The target is ADP-ribosylation factor like protein 2a, from Hexamitidae.

Target sequence: MGLFDLIRRHRKGKKEIRVLILGLDNSGKTTILRKLCEEDTSVIMPTQGFNAKTIKGPKGVSLNCWDVGGQKAIRTYWQNYYAGTTCLIWVVDAADVKRMDEVALEVSLALEDCRLAGVPILVFANKQDLATALKPSDLCDKIGLWALRDRVWHIQGCSALTGEGLEEGILWMVSKTDK

Starting minibinder: PPRRFSDPEYLLIAHKFMGLMQYYGPDSDAEALKRAVMAEMGATPEDMEEGLRLLQEAYNADQ

Folding the sequences together gives this model.
């Protein structure tokens, strides 16, 4: 029995949801994570400086959130975080209409990976405080969410700036993963 | 010492380690996971430190 087998057995008794947060650069994903943390102190991995946080979620569930970088050069590393992910949050700058084809491509590539098979996806249509932001239904059209058949999904209009919509999205996500 | 890897390879070392941390969770033995990645990649502790430094820089630039 190897070390990793022992670690896996220990984790089976924990009530937590492992959340991977993806999105293009400047989508607002780090701001969303920071906003969610305003009410709670999270465990950060201090020696690495990487932004991984544990947040108290609804119904007493711990959300272990990983905010991975979104710049183009970084996206090739996203797949290193797919195994073990319980829920996927995808943050989209809904006001950055020119990048929606880029968003659609990256979402499609991630969801085709077998390590994310069956993982629920919550899409935050972020920056709804801006008049130019696409409404959630229009964003669904642009990124092709209507075509998903083998996956539970939800799109939530939100603003990381004001906090509006964030709780609603998180409640949906927890309801679909904590059974 | 001379660089043993390219920047993308250093980043891969760091991301493999962080992916294991995500998989096993915050209570996992980080030093054991670092050793596993170093063994897989043929990396020294100094190589891991450089990878983590580059990862932090990329994260800060993405803010």
């Amino acid at each position: 029995m190897g070390l990793f087998d022992l670690i896996r057995r220990h984790r089976k008794g924990k009530k937590e949801i492992r959340v991977l947060i993806l999105g293009l650069d400047n989508s607002g994903k780090t701001t969303i994570l920071r906003k969610l943390c305003e009410e709670d102190t999270s465990v950060i991995m201090p020696t690495q400086g990487f932004n991984a946080k544990t947040i108290k979620g609804p119904k007493g569930v711990s959300l272990n959130c990983w905010d991975v970088g979104g710049q183009k050069a970084i996206r090739t590393y996203w797949q290193n975080y797919y195994a073990g992910t319980t829920c996927l949050i995808w943050v989209v700058d809904a006001a950055d209409v020119k990048r929606m084809d880029e968003v659609a491509l990256e979402v499609s590539l991630a969801l085709e990976d077998c390590r994310l098979a069956g993982v629920p996806i919550l899409v935050f249509a972020n920056k709804q405080d801006l008049a130019t932001a696409l409404k959630p239904s229009d964003l669904c059209d642009k990124i092709g969410l209507w075509a998903l058949r083998d996956r539970v999904w939800h799109i939530q209009g939100c603003s990381a700036l004001t906090g509006e919509g964030l709780e609603e999205g998180i409640l949906w996500m927890v309801s679909k993963t904590d059974k | 010492p001379p660089r043993r890897f390219s920047d993308p390879e250093y980043l891969l070392i760091a991301h493999k380690f962080m992916g294991l941390m995500q998989y096993y969770g915050p209570d996992s033995d980080a030093e054991a996971l670092k050793r596993a990645v170093m063994a897989e990649m043929g990396a020294t502790p100094e190589d891991m430190e450089e990878g983590l430094r580059l990862l932090q820089e990329a994260y800060n630039a993405d803010q």

Every structure and outcome here is computed rather than measured, with each edit judged by comparing predicted interfaces.

## Variant 1: His15→Tyr

His15, in the binder's first helix, rests against the target's Tyr77, Asn80 and Tyr81 and hydrogen-bonds to Tyr81. Does His15→Tyr tend to improve or spoil predicted binding?

Result: It spoils it badly, and the starting design remains the baseline. The variant has no reliable modelled pose, so its contacts can't be read. Tyrosine may be too large for a site where histidine both fits and makes a hydrogen bond.

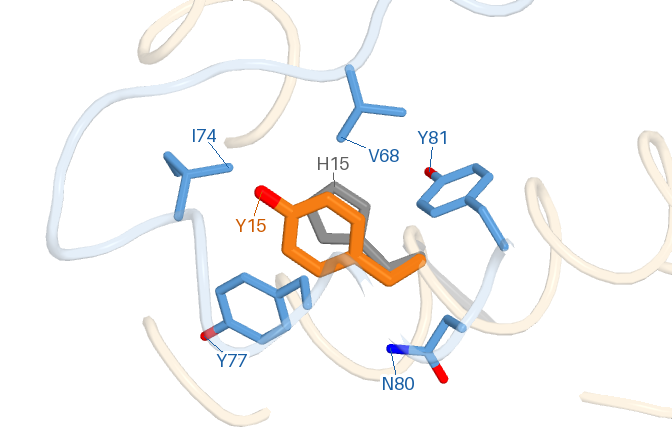
His15→Tyr laid onto the starting design's pose near the target's Tyr77, Asn80 and Tyr81, with the old side chain gray, the new one orange and target residues blue. These views use one predicted model apiece and draw its polar contacts as dashes; the description keeps to bonds found in a majority of the models.

## Variant 2: Gln22→Phe

Further along that helix, Gln22 leans on the target's Trp66 and hydrogen-bonds to its Thr85. Does Gln22→Phe leave predicted binding unchanged?

Result: No, it goes up sharply, and this variant becomes the baseline. Phe22 gives up the hydrogen bond but packs against the target's Arg18, Val19, Leu20, Trp66, Tyr81 and Thr85. The likely gain is a flat, nonpolar ring filling a largely hydrophobic pocket that glutamine only partly used.

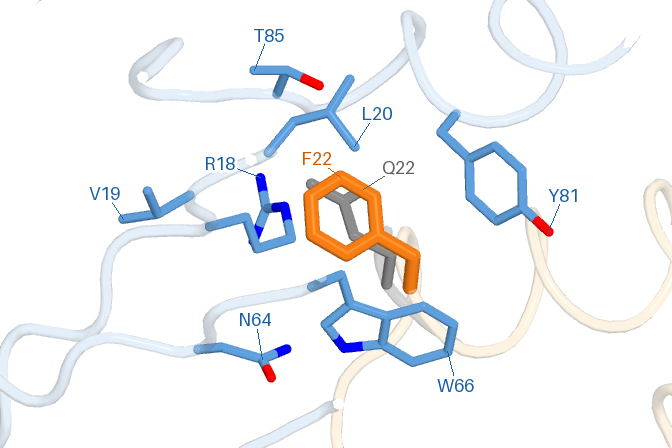
Gln22→Phe among the target's Arg18, Val19, Leu20, Trp66, Tyr81 and Thr85.

## Variant 3: Pro26→Ile

Pro26, in a binder loop, only grazes the target's Glu16 and Asn64. What's the predicted binding outcome of Pro26→Ile?

Result: No meaningful shift, so proline stays. Ile26 reaches the target's Ile44 and Thr54, but new contacts from a loop at the rim may add too little to matter.

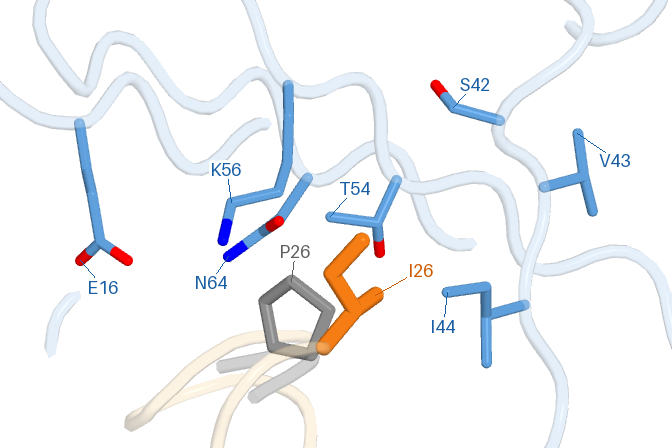
Pro26→Ile near the target's Glu16, Ile44, Thr54 and Asn64.

## Variant 4: Met18→Asn

Met18, in the binder's first helix, lies against the target's Gln48, Phe50, Trp66 and Tyr81. What happens to modelled binding when the binder carries Met18→Asn?

Result: It deteriorates, and the edit is dropped. Asn18 still meets the target's Trp66 and Tyr81 but loses Gln48 and Phe50, and the binder shifts position. A short polar side chain probably can't span this aromatic patch.

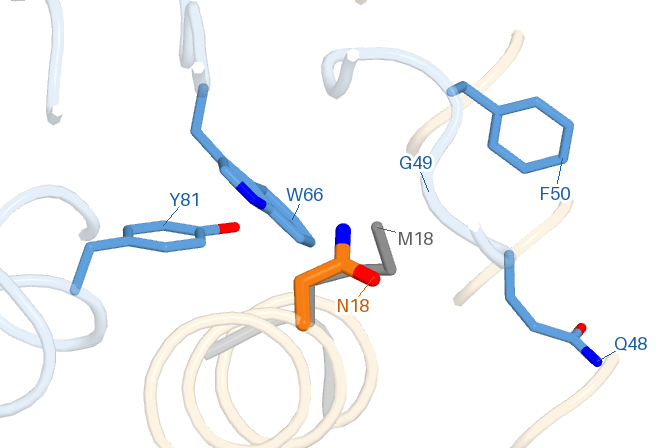
Met18→Asn with the target's Gln48, Phe50, Trp66 and Tyr81.

## Variant 5: Leu11→Ala

Leu11, early in the binder's first helix, touches the target's Tyr77. Is Leu11→Ala expected to help or harm binding?

Result: It seems to do neither, and leucine stays. Ala11 still touches the target's Tyr77, while the binder's Phe22 picks up the target's Gly84. A methyl group appears to be enough here.

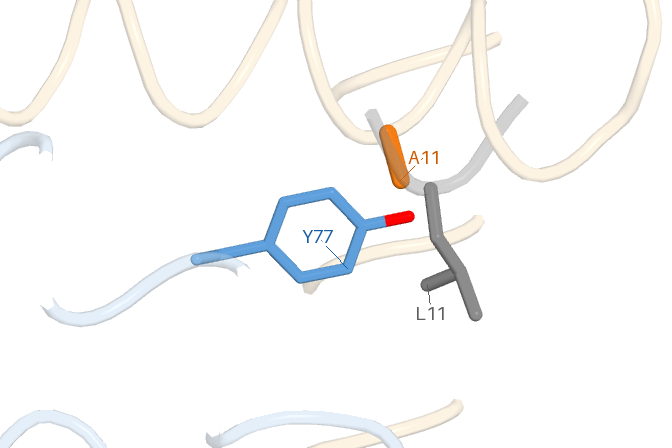
Leu11→Ala beside the target's Tyr77.

## Variant 6: Phe22→Tyr

The binder's Phe22 sits in the pocket lined by the target's Arg18, Val19, Leu20, Trp66, Tyr81 and Thr85. Does predicted binding hold steady with Phe22→Tyr?

Result: No, it goes down, so phenylalanine stays. Tyr22 hydrogen-bonds to the target's Thr85 and makes a backbone hydrogen bond with its Arg18, but loses Val19 and Leu20. The binder's Tyr59 also leaves the target's Gly49. The hydroxyl probably keeps the ring from settling against the pocket's nonpolar residues, and the new bonds don't seem to compensate.

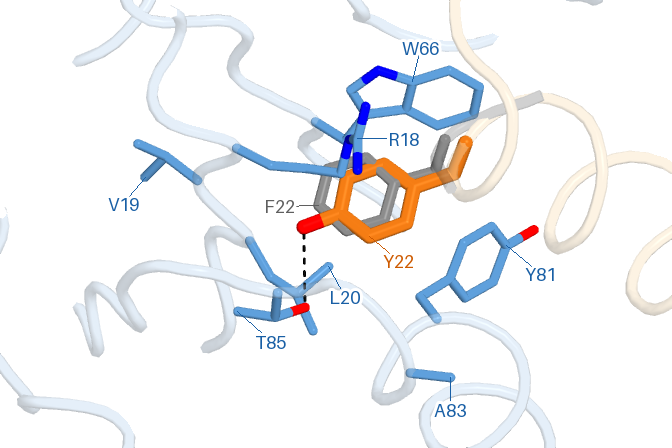
Phe22→Tyr with the target's Arg18, Val19, Leu20, Trp66, Tyr81 and Thr85.

## Variant 7: Phe22→Gly

Glycine would remove the binder's ring from that same pocket, between the target's Leu20, Trp66 and Tyr81. What's the computed outcome of Phe22→Gly?

Result: A large reduction in predicted binding, and the baseline stands. Gly22 makes only a backbone hydrogen bond with the target's Arg18, and the pose moves. The binder's Gln56 gains the target's Phe50 but loses its hydrogen bond to Gly49, a residue the binder's Tyr59 also stops touching. Emptying the pocket likely removes an anchor, and glycine may loosen the helix too.

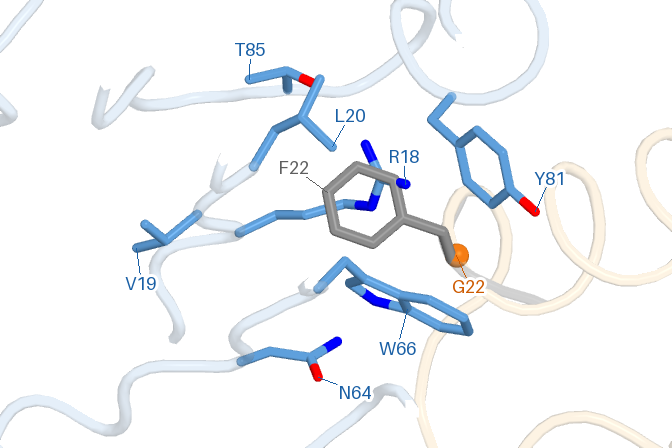
Phe22→Gly facing the target's Arg18, Val19, Leu20, Trp66 and Tyr81.

## Variant 8: Gln63→Asn

Gln63, the binder's last residue, hydrogen-bonds to the target's Thr30. What happens to predicted binding with Gln63→Asn?

Result: It stays about level, and glutamine is kept. Asn63 hydrogen-bonds to the same threonine and packs against it, so the shorter amide apparently does the same job.

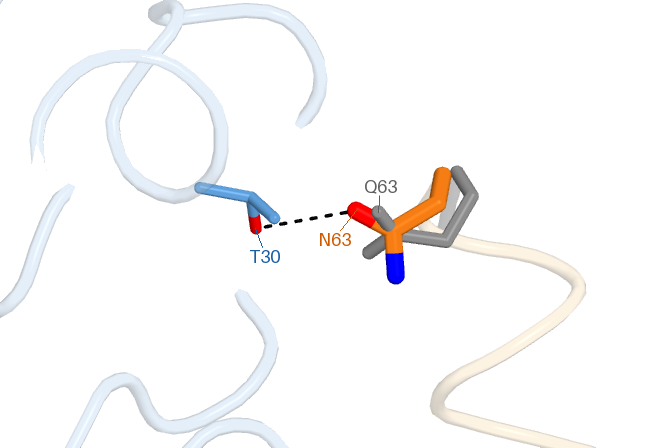
Gln63→Asn next to the target's Thr30.

## Variant 9: Phe22→Leu

Leucine is nonpolar, like the binder's Phe22, whose ring reaches from the target's Trp66 and Tyr81 to Val19 and Leu20. Does Phe22→Leu tend to improve or spoil modelled binding?

Result: It spoils it severely and is discarded. Leu22 packs only against the target's Trp66 and Tyr81, with a backbone hydrogen bond to its Arg18. The pose shifts, and the binder's Met21 loses the target's Trp66. Being hydrophobic seems insufficient without the ring's reach and flat shape.

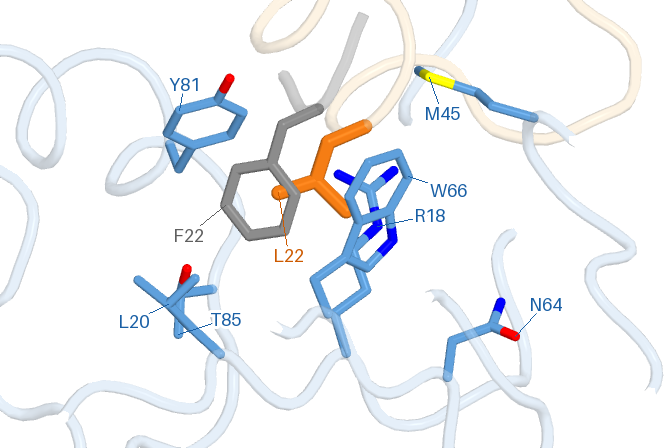
Phe22→Leu near the target's Arg18, Leu20, Trp66, Tyr81 and Thr85.

## Variant 10: Ala58→Thr

Ala58, in the binder's third helix, just brushes the target's Ile74. Does Ala58→Thr leave predicted binding unchanged?

Result: No, it goes up, and Thr58 joins Phe22 in the baseline. The threonine has no consistent contact with the target, so the contacts don't explain the gain.

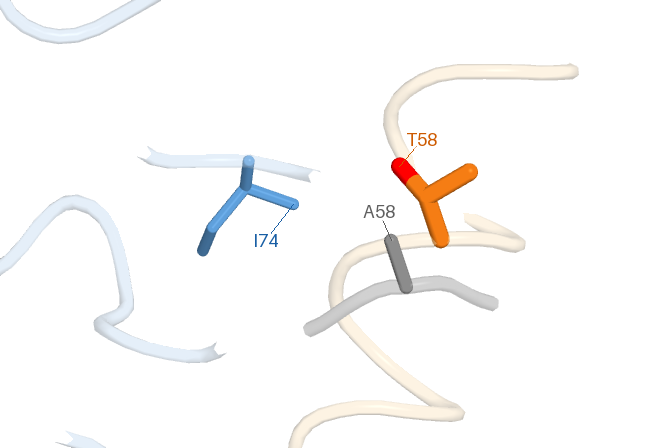
Ala58→Thr near the target's Ile74.

## Variant 11: Leu12→Arg

Leu12, in the binder's first helix, rests on the target's Tyr77. What's the expected binding outcome of Leu12→Arg?

Result: No real shift, so the edit isn't carried forward. Arg12 only skims the target's Tyr77, and the binder's Tyr59 gains contact with the target's Asp67. This position is probably exposed enough for a charged side chain to point into water.

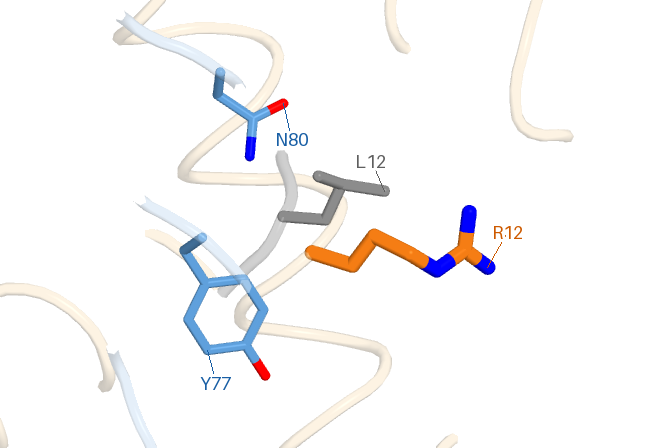
Leu12→Arg beside the target's Tyr77 and Asn80.

## Variant 12: Gln63→Glu

In the current baseline, the binder's Gln63 makes only glancing contact with the target's Thr30. What happens to computed binding when the binder carries Gln63→Glu?

Result: It deteriorates, and glutamine stays. Glu63 just grazes the target's Asn26, while the binder's Thr58 now packs against the target's Ile74. Since neutral asparagine was tolerated, the added negative charge may be responsible, though such light contacts explain little.

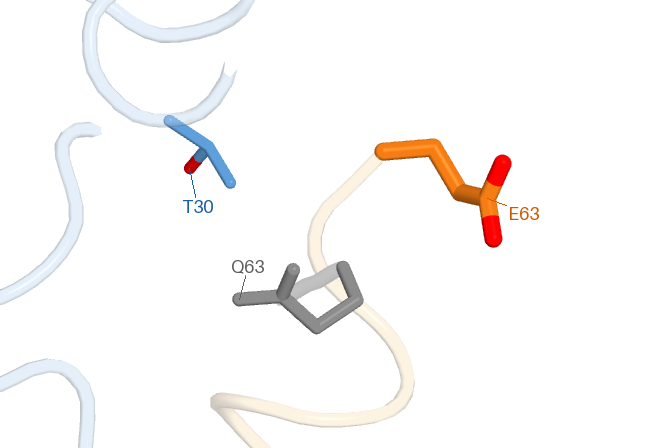
Gln63→Glu near the target's Thr30.

## Variant 13: Asp27→Tyr

Asp27, in a binder loop, forms a salt bridge with the target's Lys14. Is Asp27→Tyr predicted to strengthen or weaken binding?

Result: It seems to do neither, and aspartate stays. Tyr27 loses the salt bridge and finds no lasting partner. An exposed charge pair may be worth little when water solvates both groups well.

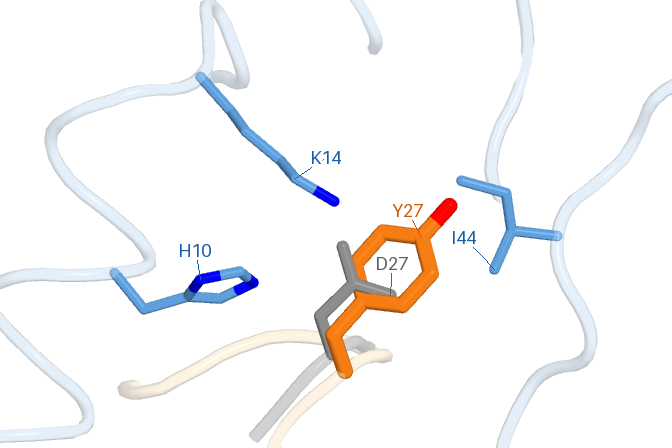
Asp27→Tyr near the target's His10, Lys14 and Ile44.

## Variant 14: Leu11→Phe

The binder's Leu11 still packs against the target's Tyr77. Does modelled binding stay the same with Leu11→Phe?

Result: No, it goes down, and the edit is dropped. Phe11 touches the same tyrosine, but the binder's Tyr59 loses the target's Val68. With alanine tolerated here, a plausible reading is that extra bulk offers nothing and disturbs the fit elsewhere.

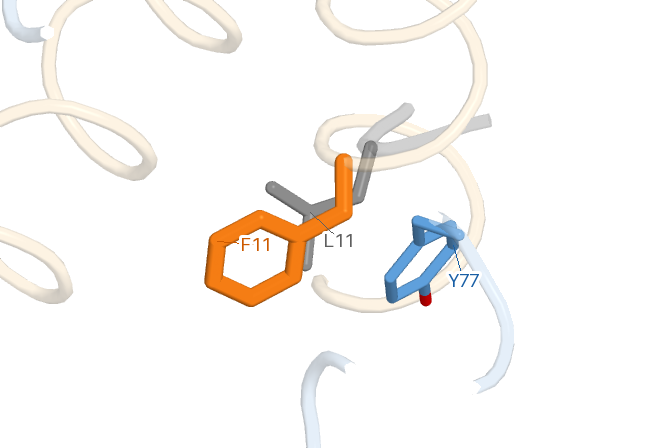
Leu11→Phe beside the target's Tyr77.

## Variant 15: Met18→Arg

The binder's Met18 stretches across the target's Gln48, Phe50, Trp66 and Tyr81. What's the predicted binding outcome of Met18→Arg?

Result: No meaningful change, so methionine stays. The new arginine packs against the target's Trp66 and Tyr81 and hydrogen-bonds to Asn51 and the Gln48 backbone. Elsewhere, the binder's Gln56 and Gln63 gain packing on the target's Phe50 and Thr30 respectively, while its Tyr59 loses the target's Val68. Unlike asparagine, arginine is probably long enough to cover the aromatic rings and still place its polar tip among partners.

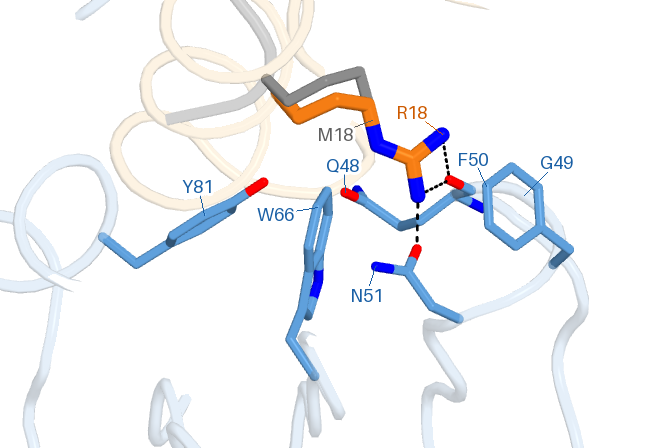
Met18→Arg with the target's Gln48, Phe50, Asn51, Trp66 and Tyr81.

## Variant 16: His15→Gln

The binder's His15 now nestles against the target's Phe50, Tyr77 and Asn80 and hydrogen-bonds to Tyr81. What happens to predicted binding with His15→Gln?

Result: It deteriorates sharply, and histidine stays. Gln15 keeps the hydrogen bond and the target's Tyr77 but loses Phe50 and Asn80. The binder's Tyr59 also loses the target's Val68, and its Asp62 loses a hydrogen bond to the target's Gln71 backbone. Together with the tyrosine variant, this suggests the site needs a compact ring as well as a hydrogen bond.

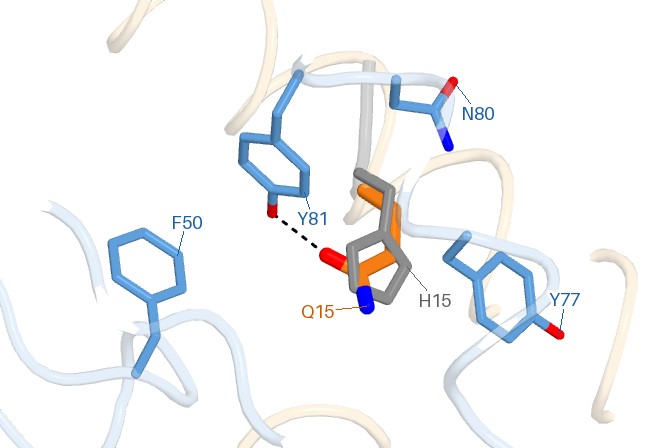
His15→Gln among the target's Phe50, Tyr77, Asn80 and Tyr81.

## The final design

The best design carries Gln22→Phe/Ala58→Thr. It has a confidently modelled interface and is predicted to bind far better than the start.

Final sequence: PPRRFSDPEYLLIAHKFMGLMFYYGPDSDAEALKRAVMAEMGATPEDMEEGLRLLQETYNADQ

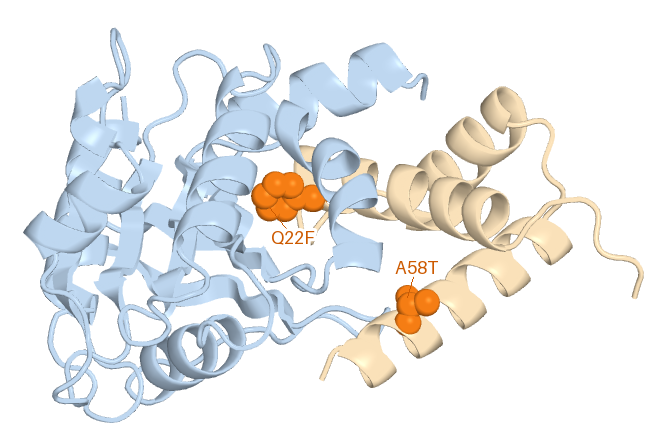
The final complex, with the target pale blue, the binder pale orange and the side chains that differ from the start as orange spheres.

## What this target wants

The predictions favor a helix that presents three side chains to the target's aromatic patch of Phe50, Trp66, Tyr77 and Tyr81. Binder position 22 does best with phenylalanine, which reaches the target's Val19 and Leu20. Position 15 favors histidine, for both its packing and its hydrogen bond to the target's Tyr81. Position 18 needs length, whether from methionine or arginine.

The binder's third helix adds contacts through Leu55, Gln56, Tyr59 and Asp62, around the target's Gly49 to Asn51 and Val68 to Gln71, though none of those four was edited. Threonine is favored over alanine at 58, for unclear reasons. Binder positions 12, 26 and 27 each tolerate a very different residue, 11 accepts alanine, and 63 accepts either neutral amide.

The predictions argue against tyrosine, leucine, glycine or glutamine at 22, tyrosine or glutamine at 15, a short polar side chain at 18, a bulky ring at 11 and glutamate at 63.